Scientist: The target is a HIT domain-containing protein from the Terrabacteria group: MTCIFCTASKHAIIENERFYAIADKYPVTPGHLLLIPKAHRRDYFALTQEELQDLQALLQEGKAYLLETYRPDGFNIGFNCGEAAGQTVFHCHCHLIPRYQGDVEQPKGGVRGVIPNKQAY

The starting minibinder is: GPGKYAIRLARNNADDPEIAAQLAKEIVEGPMRLSPEDLIEILEIYLAARKGKFETEEQERIYRAAERKLAELKKQQ

Folding the sequences together gives this model.
């Protein structure tokens, strides 16, 4: 009842034994997916070896779906681990974010932009 | 093909007004790149599930745009 990701697998577009993928409710780009373990794991570092294998497999399926459906030009993949990194739901979720040429003016630096004034180098 | 996953997304999220509207918007305004047949199926799922269930003006706007898009796609068949 209190963890939205413990019961969200009914909304999955792809899934395997230990992980499922849903559309992010607040997408940063068209096609933004969340890949979520079915078991309640706090963050990426709590995943089991079998869960890590399933995550890798589901990322490949998600990438293929996005390439065929949206034809993005790139991807960012990431996790927020802990409040200091912006985690607000403490059930692990991997962001798969498709990127499109021109979707930001200066994309150089990529995930460095988690500290916005440090993205450029 | 990729249509089956997008159709599954539509079916599995038809009762979520925000996700359903977002998917429909991606069809109506781009960039979703599916066959007309797949787009028709997704829009029919969406329109059936969301008829009369608008929580915001944006949801209603998208619904009406989806009706027009569906009619357009069917004329091209």
């Amino acid at each position: 009842m209190t963890c939205i990701f413990c019961t969200a697998s009914k909304h999955a577009i792809i899934e395997n034994e230990r992980f499922y993928a849903i559309a992010d409710k607040y997408p940063v780009t068209p096609g933004h997916l969340l890949l979520i373990p079915k078991a309640h794991r706090r963050d990426y570092f709590a995943l089991t070896q079998e869960e890590l294998q399933d995550l890798q497999a589901l990322l490949q399926e998600g990438k293929a779906y996005l390439l065929e459906t949206y034809r993005p030009d790139g991807f960012n993949i990431g996790f927020n681990c802990g409040e200091a990194a912006g985690q607000t739901v403490f059930h692990c979720h991997c962001h798969l974010i498709p990127r499109y040429q021109g979707d930001v003016e200066q994309p150089k630096g990529g995930v460095r932009g988690v500290i916005p004034n440090k993205q450029a180098y | 093909g990729p249509g089956k996953y997008a159709i599954r997304l539509a079916r599995n999220n038809a009762d979520d007004p925000e996700i359903a509207a977002q998917l429909a918007k991606e069809i109506v305004e781009g960039p979703m790149r599916l066959s007309p047949e797949d787009l028709i199926e997704i829009l029919e799922i969406y329109l059936a599930a969301r008829k009369g269930k608008f929580e915001t003006e944006e949801q209603e706007r998208i619904y009406r745009a989806a009706e027009r898009k569906l009619a357009e796609l069917k004329k091209q068949q």

Colleague: Nothing here is measured in a lab; every structure and every effect is a computed prediction.

Scientist: Binder N12, in helix 1, rests against target H11, hydrogen-bonds to it through its own backbone, and also bonds to the backbone of target A12. How is binding affected by N12V?

Colleague: It isn't, really, in the prediction, so the starting design stays the current lead. Valine keeps both H11 contacts but has no polar side chain for the A12 bond. Binder Y5 gains a hydrogen bond to target E61, which may offset that loss.

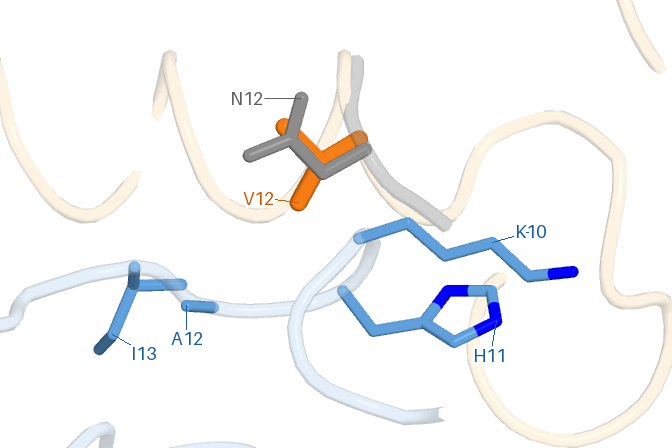
N12V beside target H11 and A12, with the old side chain gray, the new one orange and target residues blue. In every panel, a dashed line is a polar contact in that particular model; the text counts only contacts that most of the models share.

Scientist: Binder E41, in helix 3, has no lasting contact with the target. Can I order E41R without worrying about losing binding?

Colleague: Yes, predicted binding holds steady. Arginine makes no lasting contact either, which probably explains why reversing the charge matters so little. The change isn't kept.

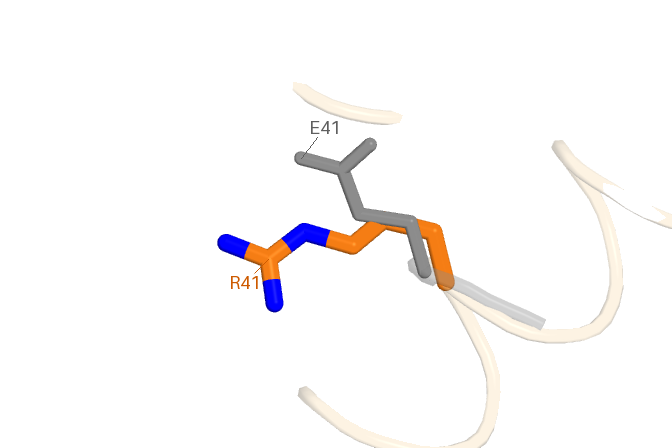
E41R, with no target residue near enough to be drawn.

Scientist: Binder M32, in the loop after helix 2, lies against target T69 and Y70. Would M32Y be a stronger or a weaker candidate?

Colleague: Much weaker, by the prediction. The mutant has no reliable placement on the target, so I can't describe its contacts. A rigid aromatic ring may not fit where flexible methionine does.

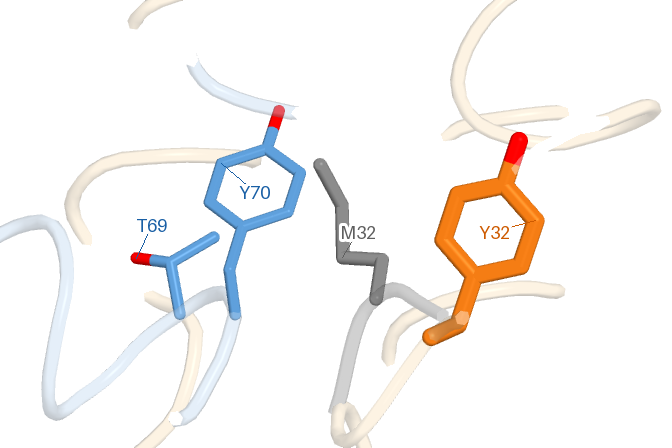
M32Y with target T69 and Y70.

Scientist: In the same loop, binder L34 touches target T69. Rate L34F as positive, negative or null for affinity.

Colleague: Negative, most likely, with a large predicted drop. No dependable bound arrangement emerges. Both side chains are hydrophobic, so phenylalanine's size or shape may be the difficulty.

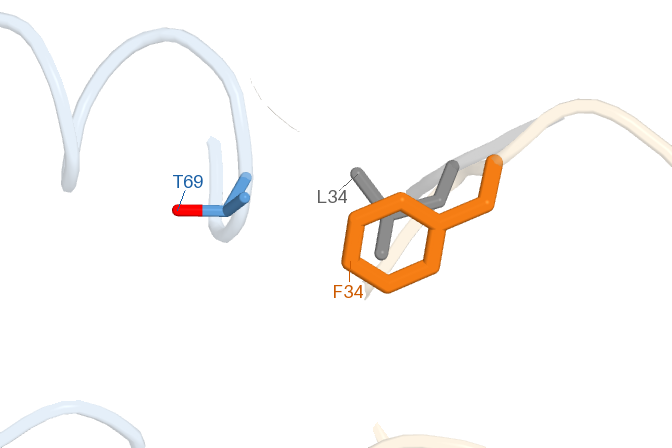
L34F next to target T69.

Scientist: Binder Q22, in helix 2, sits against target P27. I need a binder at least as good as the current lead. Does Q22N clear that bar?

Colleague: Yes, and it is predicted to surpass it by far, so it becomes the current lead. Asparagine keeps the P27 contact and adds a hydrogen bond to the backbone of target K25. Being one carbon shorter probably puts the amide at the right distance, with less flexibility to lose on binding.

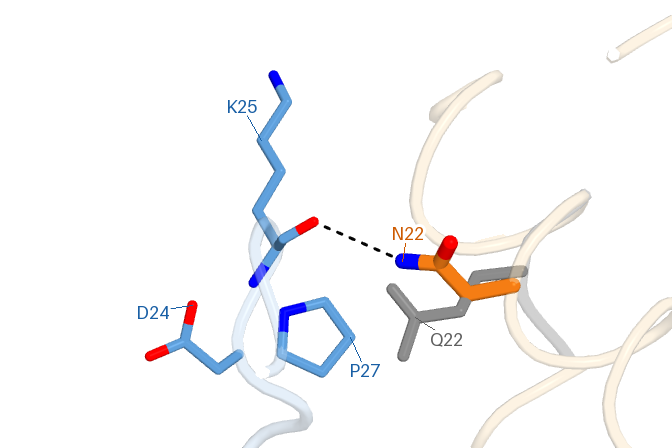
Q22N with target D24, K25 and P27.

Scientist: Binder M32 still touches target T69 and Y70 in this lead. In the model, does M32Q tighten or loosen the complex?

Colleague: It loosens the modelled complex greatly, leaving the binder's position uncertain. Glutamine is close to methionine in length but polar, which suggests that this spot needs a nonpolar side chain as well as a suitable shape.

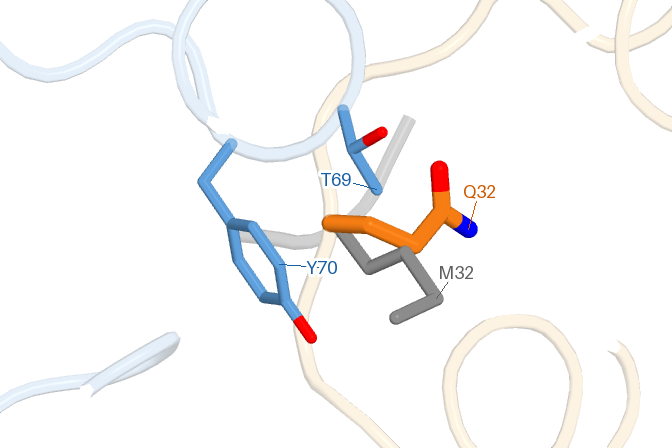
M32Q beside target T69 and Y70.

Scientist: Its loop neighbour, binder P31, contacts target P30, Y70 and Y100. How is binding affected by P31Y?

Colleague: Positively, in the prediction, and the current lead now carries Q22N+P31Y. Tyrosine lies against P30 and Y70, though the Y100 contact goes. Its ring may offer those two a broader surface, or removing proline may relax the loop. The contacts alone don't settle it.

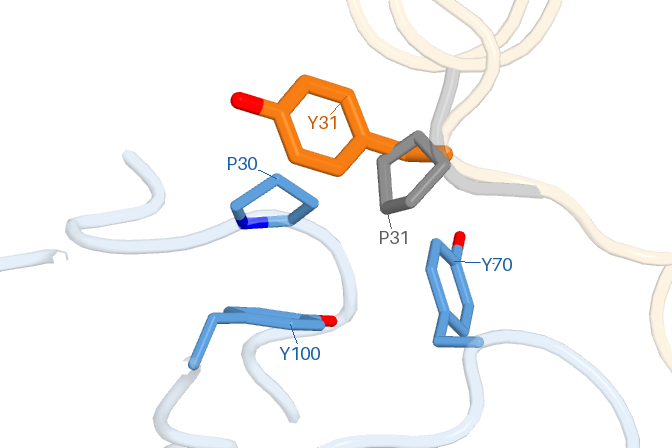
P31Y among target P30, Y70 and Y100.

Scientist: Binder N12 still holds target H11 and the A12 backbone. Can I order N12Q without risking binding?

Colleague: No, binding is expected to drop. Glutamine keeps the H11 contacts but loses the A12 bond, and neighbouring binder N13 loses its hydrogen bonds to H11. The longer side chain probably disturbs this small polar network.

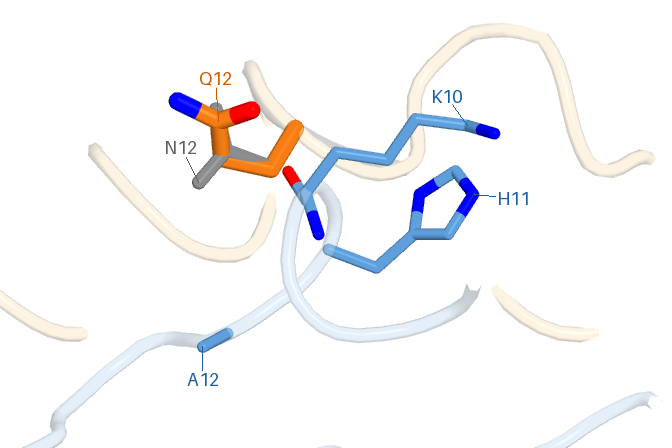
N12Q with target K10, H11 and A12.

Scientist: Binder L9, in helix 1, nestles against target I13 and A23. Would L9Y make a stronger or a weaker candidate?

Colleague: Far weaker, it seems from the model. Tyrosine touches I13 but no longer A23. Binder R8 loses both its packing and its hydrogen bond with I13, and binder N12 loses its backbone bond to target H11. The bulky ring may push helix 1 away from the target strand.

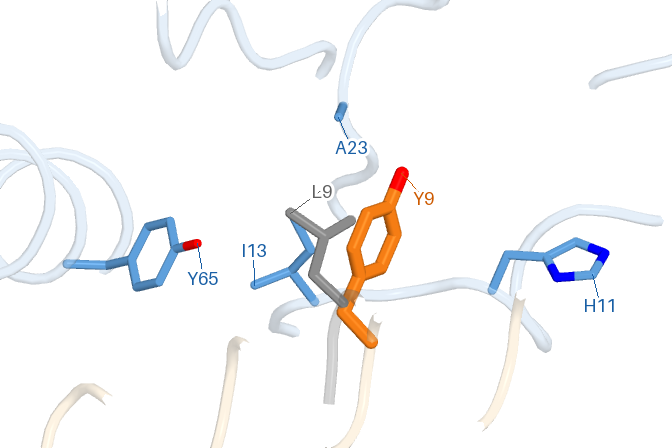
L9Y among target H11, I13, A23 and Y65.

Scientist: L9F replaces the same leucine against target I13 and A23, with a ring lacking the hydroxyl. Is that positive, negative or null for affinity?

Colleague: Most likely negative, and the predicted loss is again large. Phenylalanine reaches both I13 and A23, yet binder R8 no longer rests on I13. With both rings faring so poorly, bulk or shape is a likelier cause than the hydroxyl.

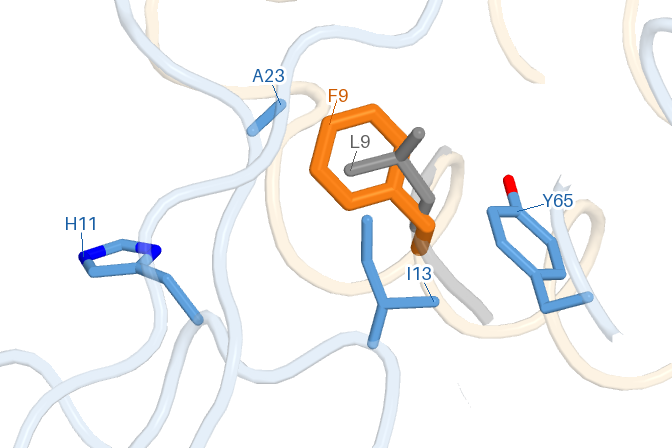
L9F with target H11, I13, A23 and Y65.

Scientist: Binder R33, in the loop, makes a backbone-to-backbone hydrogen bond with target T69 and touches Y70 and R71, close to R71's like charge. Does R33E at least match the current lead?

Colleague: No, it is predicted to fall far short. An opposite charge might be expected to attract R71, but no convincing complex forms. Arginine's long side chain may supply packing or hold the loop in shape, though without a reliable structure the cause stays open.

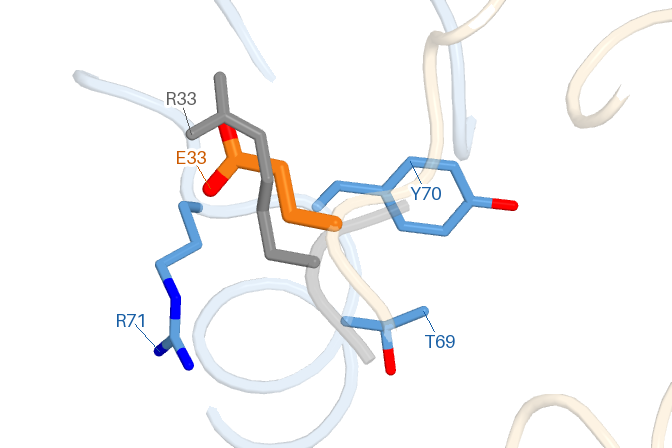
R33E beside target T69, Y70 and R71.

Scientist: Binder P2, in the N-terminal loop, leans on target E68. Does P2N tighten or loosen the modelled complex?

Colleague: Neither; predicted binding is about the same, and the current lead keeps proline. Asparagine trades the packing for a hydrogen bond from its backbone to E68, plausibly an even exchange at a mobile chain end.

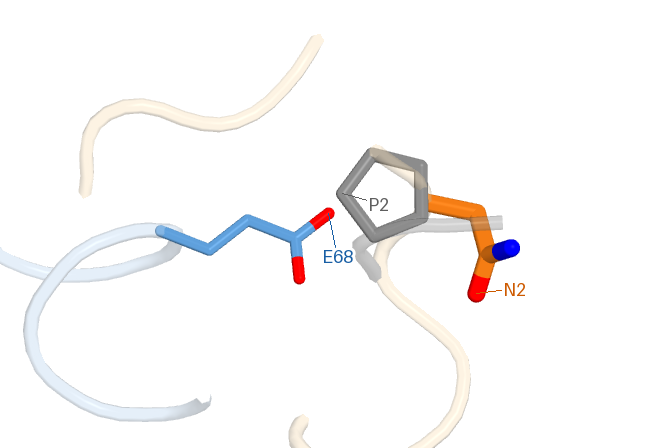
P2N next to target E68.

Scientist: Back at binder N12, with its bonds to target H11 and A12, what does N12E do to binding?

Colleague: It lowers predicted binding. Glutamate retains only the backbone bond to H11, and binder N13 loses its bond to the H11 backbone. Glutamine and glutamate both disturb N13 while valine doesn't, so extra length seems more costly than losing the A12 bond.

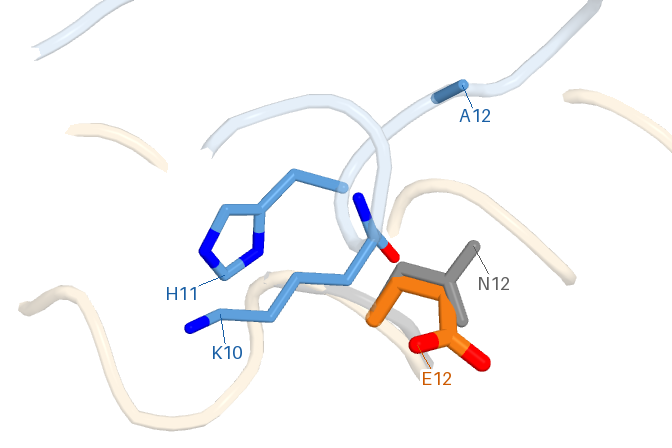
N12E with target K10, H11 and A12.

Scientist: Binder L34 still rests on target T69. Can I order L34R and expect to keep binding?

Colleague: No, computed binding drops. Arginine touches target E68 and T69, forming a salt bridge with the first and a hydrogen bond with the second. However, binder L9 loses target A23, and binder Y31 loses target Y70. The new polar contacts may shift the binder at the expense of more valuable packing.

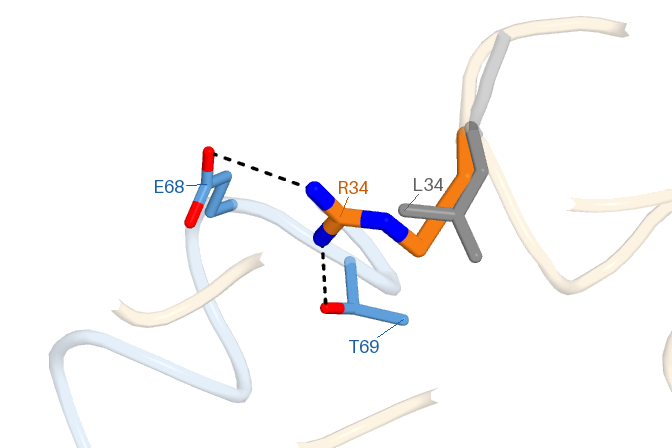
L34R beside target E68 and T69.

Scientist: Binder E26, in helix 2, lies against target P30 and Y70 and hydrogen-bonds to Y70. Is E26A a stronger or a weaker candidate?

Colleague: Weaker, the prediction suggests. Alanine only grazes those residues and cannot make the hydrogen bond. Binder Y31 picks up a contact with target Y100, but that apparently doesn't replace glutamate's reach and polar tip.

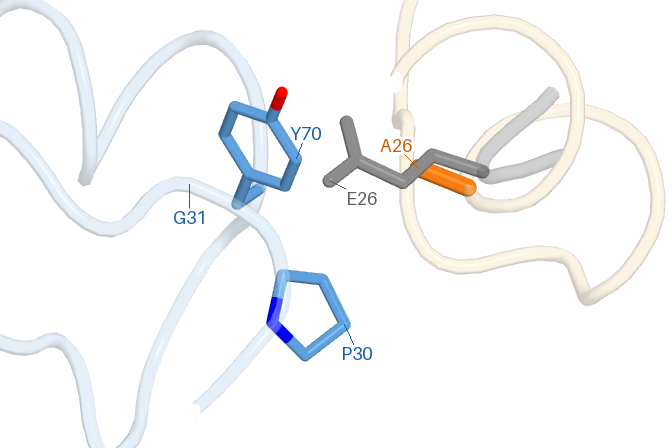
E26A with target P30, G31 and Y70.

Scientist: In the current lead, binder M32 touches just target Y70. How would you rate M32I for affinity: positive, negative or null?

Colleague: Null, most likely, as the two are predicted to bind about equally, so methionine stays. Isoleucine preserves the Y70 contact. That fits a preference for a medium-sized nonpolar side chain, although the tyrosine and glutamine mutants come from earlier leads.

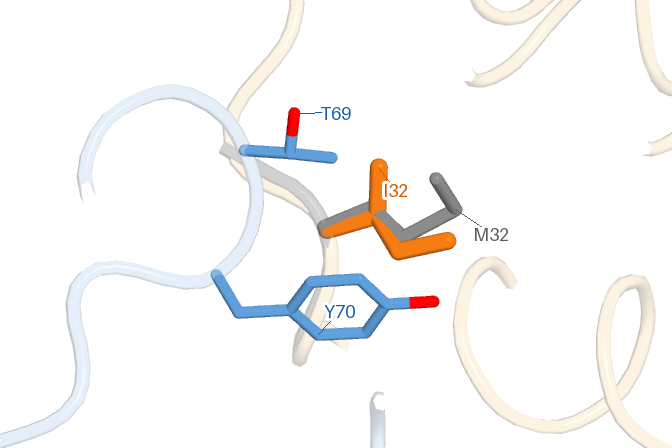
M32I beside target T69 and Y70.

Scientist: Which design is best overall?

Colleague: Q22N+P31Y, which has a confidently modelled interface and is predicted to bind far better than the start: GPGKYAIRLARNNADDPEIAANLAKEIVEGYMRLSPEDLIEILEIYLAARKGKFETEEQERIYRAAERKLAELKKQQ

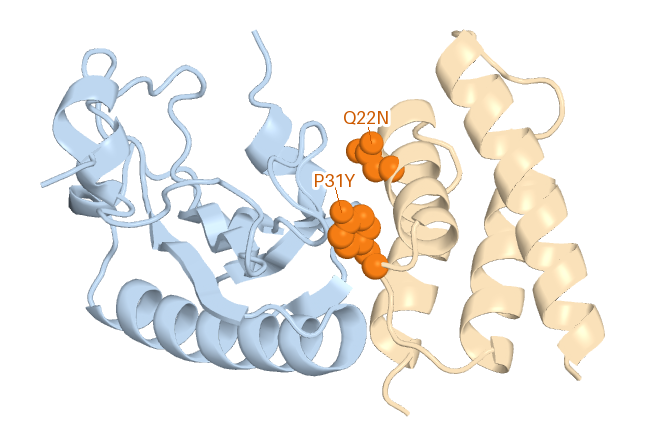
The whole final complex, with the target pale blue, the binder pale orange and the side chains of Q22N+P31Y as orange spheres.

Scientist: So what does this target want from a binder?

Colleague: The predictions favor a binder that holds three neighbouring areas. In helix 1, binder Y5, R8 and L9 cover target I13, I14, A23 and Y65, while binder N12 and N13 hydrogen-bond around target H11. Leucine suits position 9, and position 12 favors something short, such as asparagine or valine.

Around helix 2, binder D16 and E18 form salt bridges with target K25, though no mutant tests them. Position 22 favors a short amide that meets the K25 backbone, and position 26 a side chain like glutamate that can reach and bond to target Y70.

In the following loop, facing target P30, T69, Y70 and R71, the predictions favor tyrosine at binder position 31, methionine or isoleucine at 32, arginine at 33 and leucine at 34. Positions 2 and 41 each tolerate the one change tried.

They argue against aromatic rings at 9, 32 and 34, longer side chains at 12, alanine at 26, glutamine at 32, glutamate at 33 and arginine at 34. Here they favor side chains whose length and shape preserve the surrounding contacts, even over one that adds a salt bridge.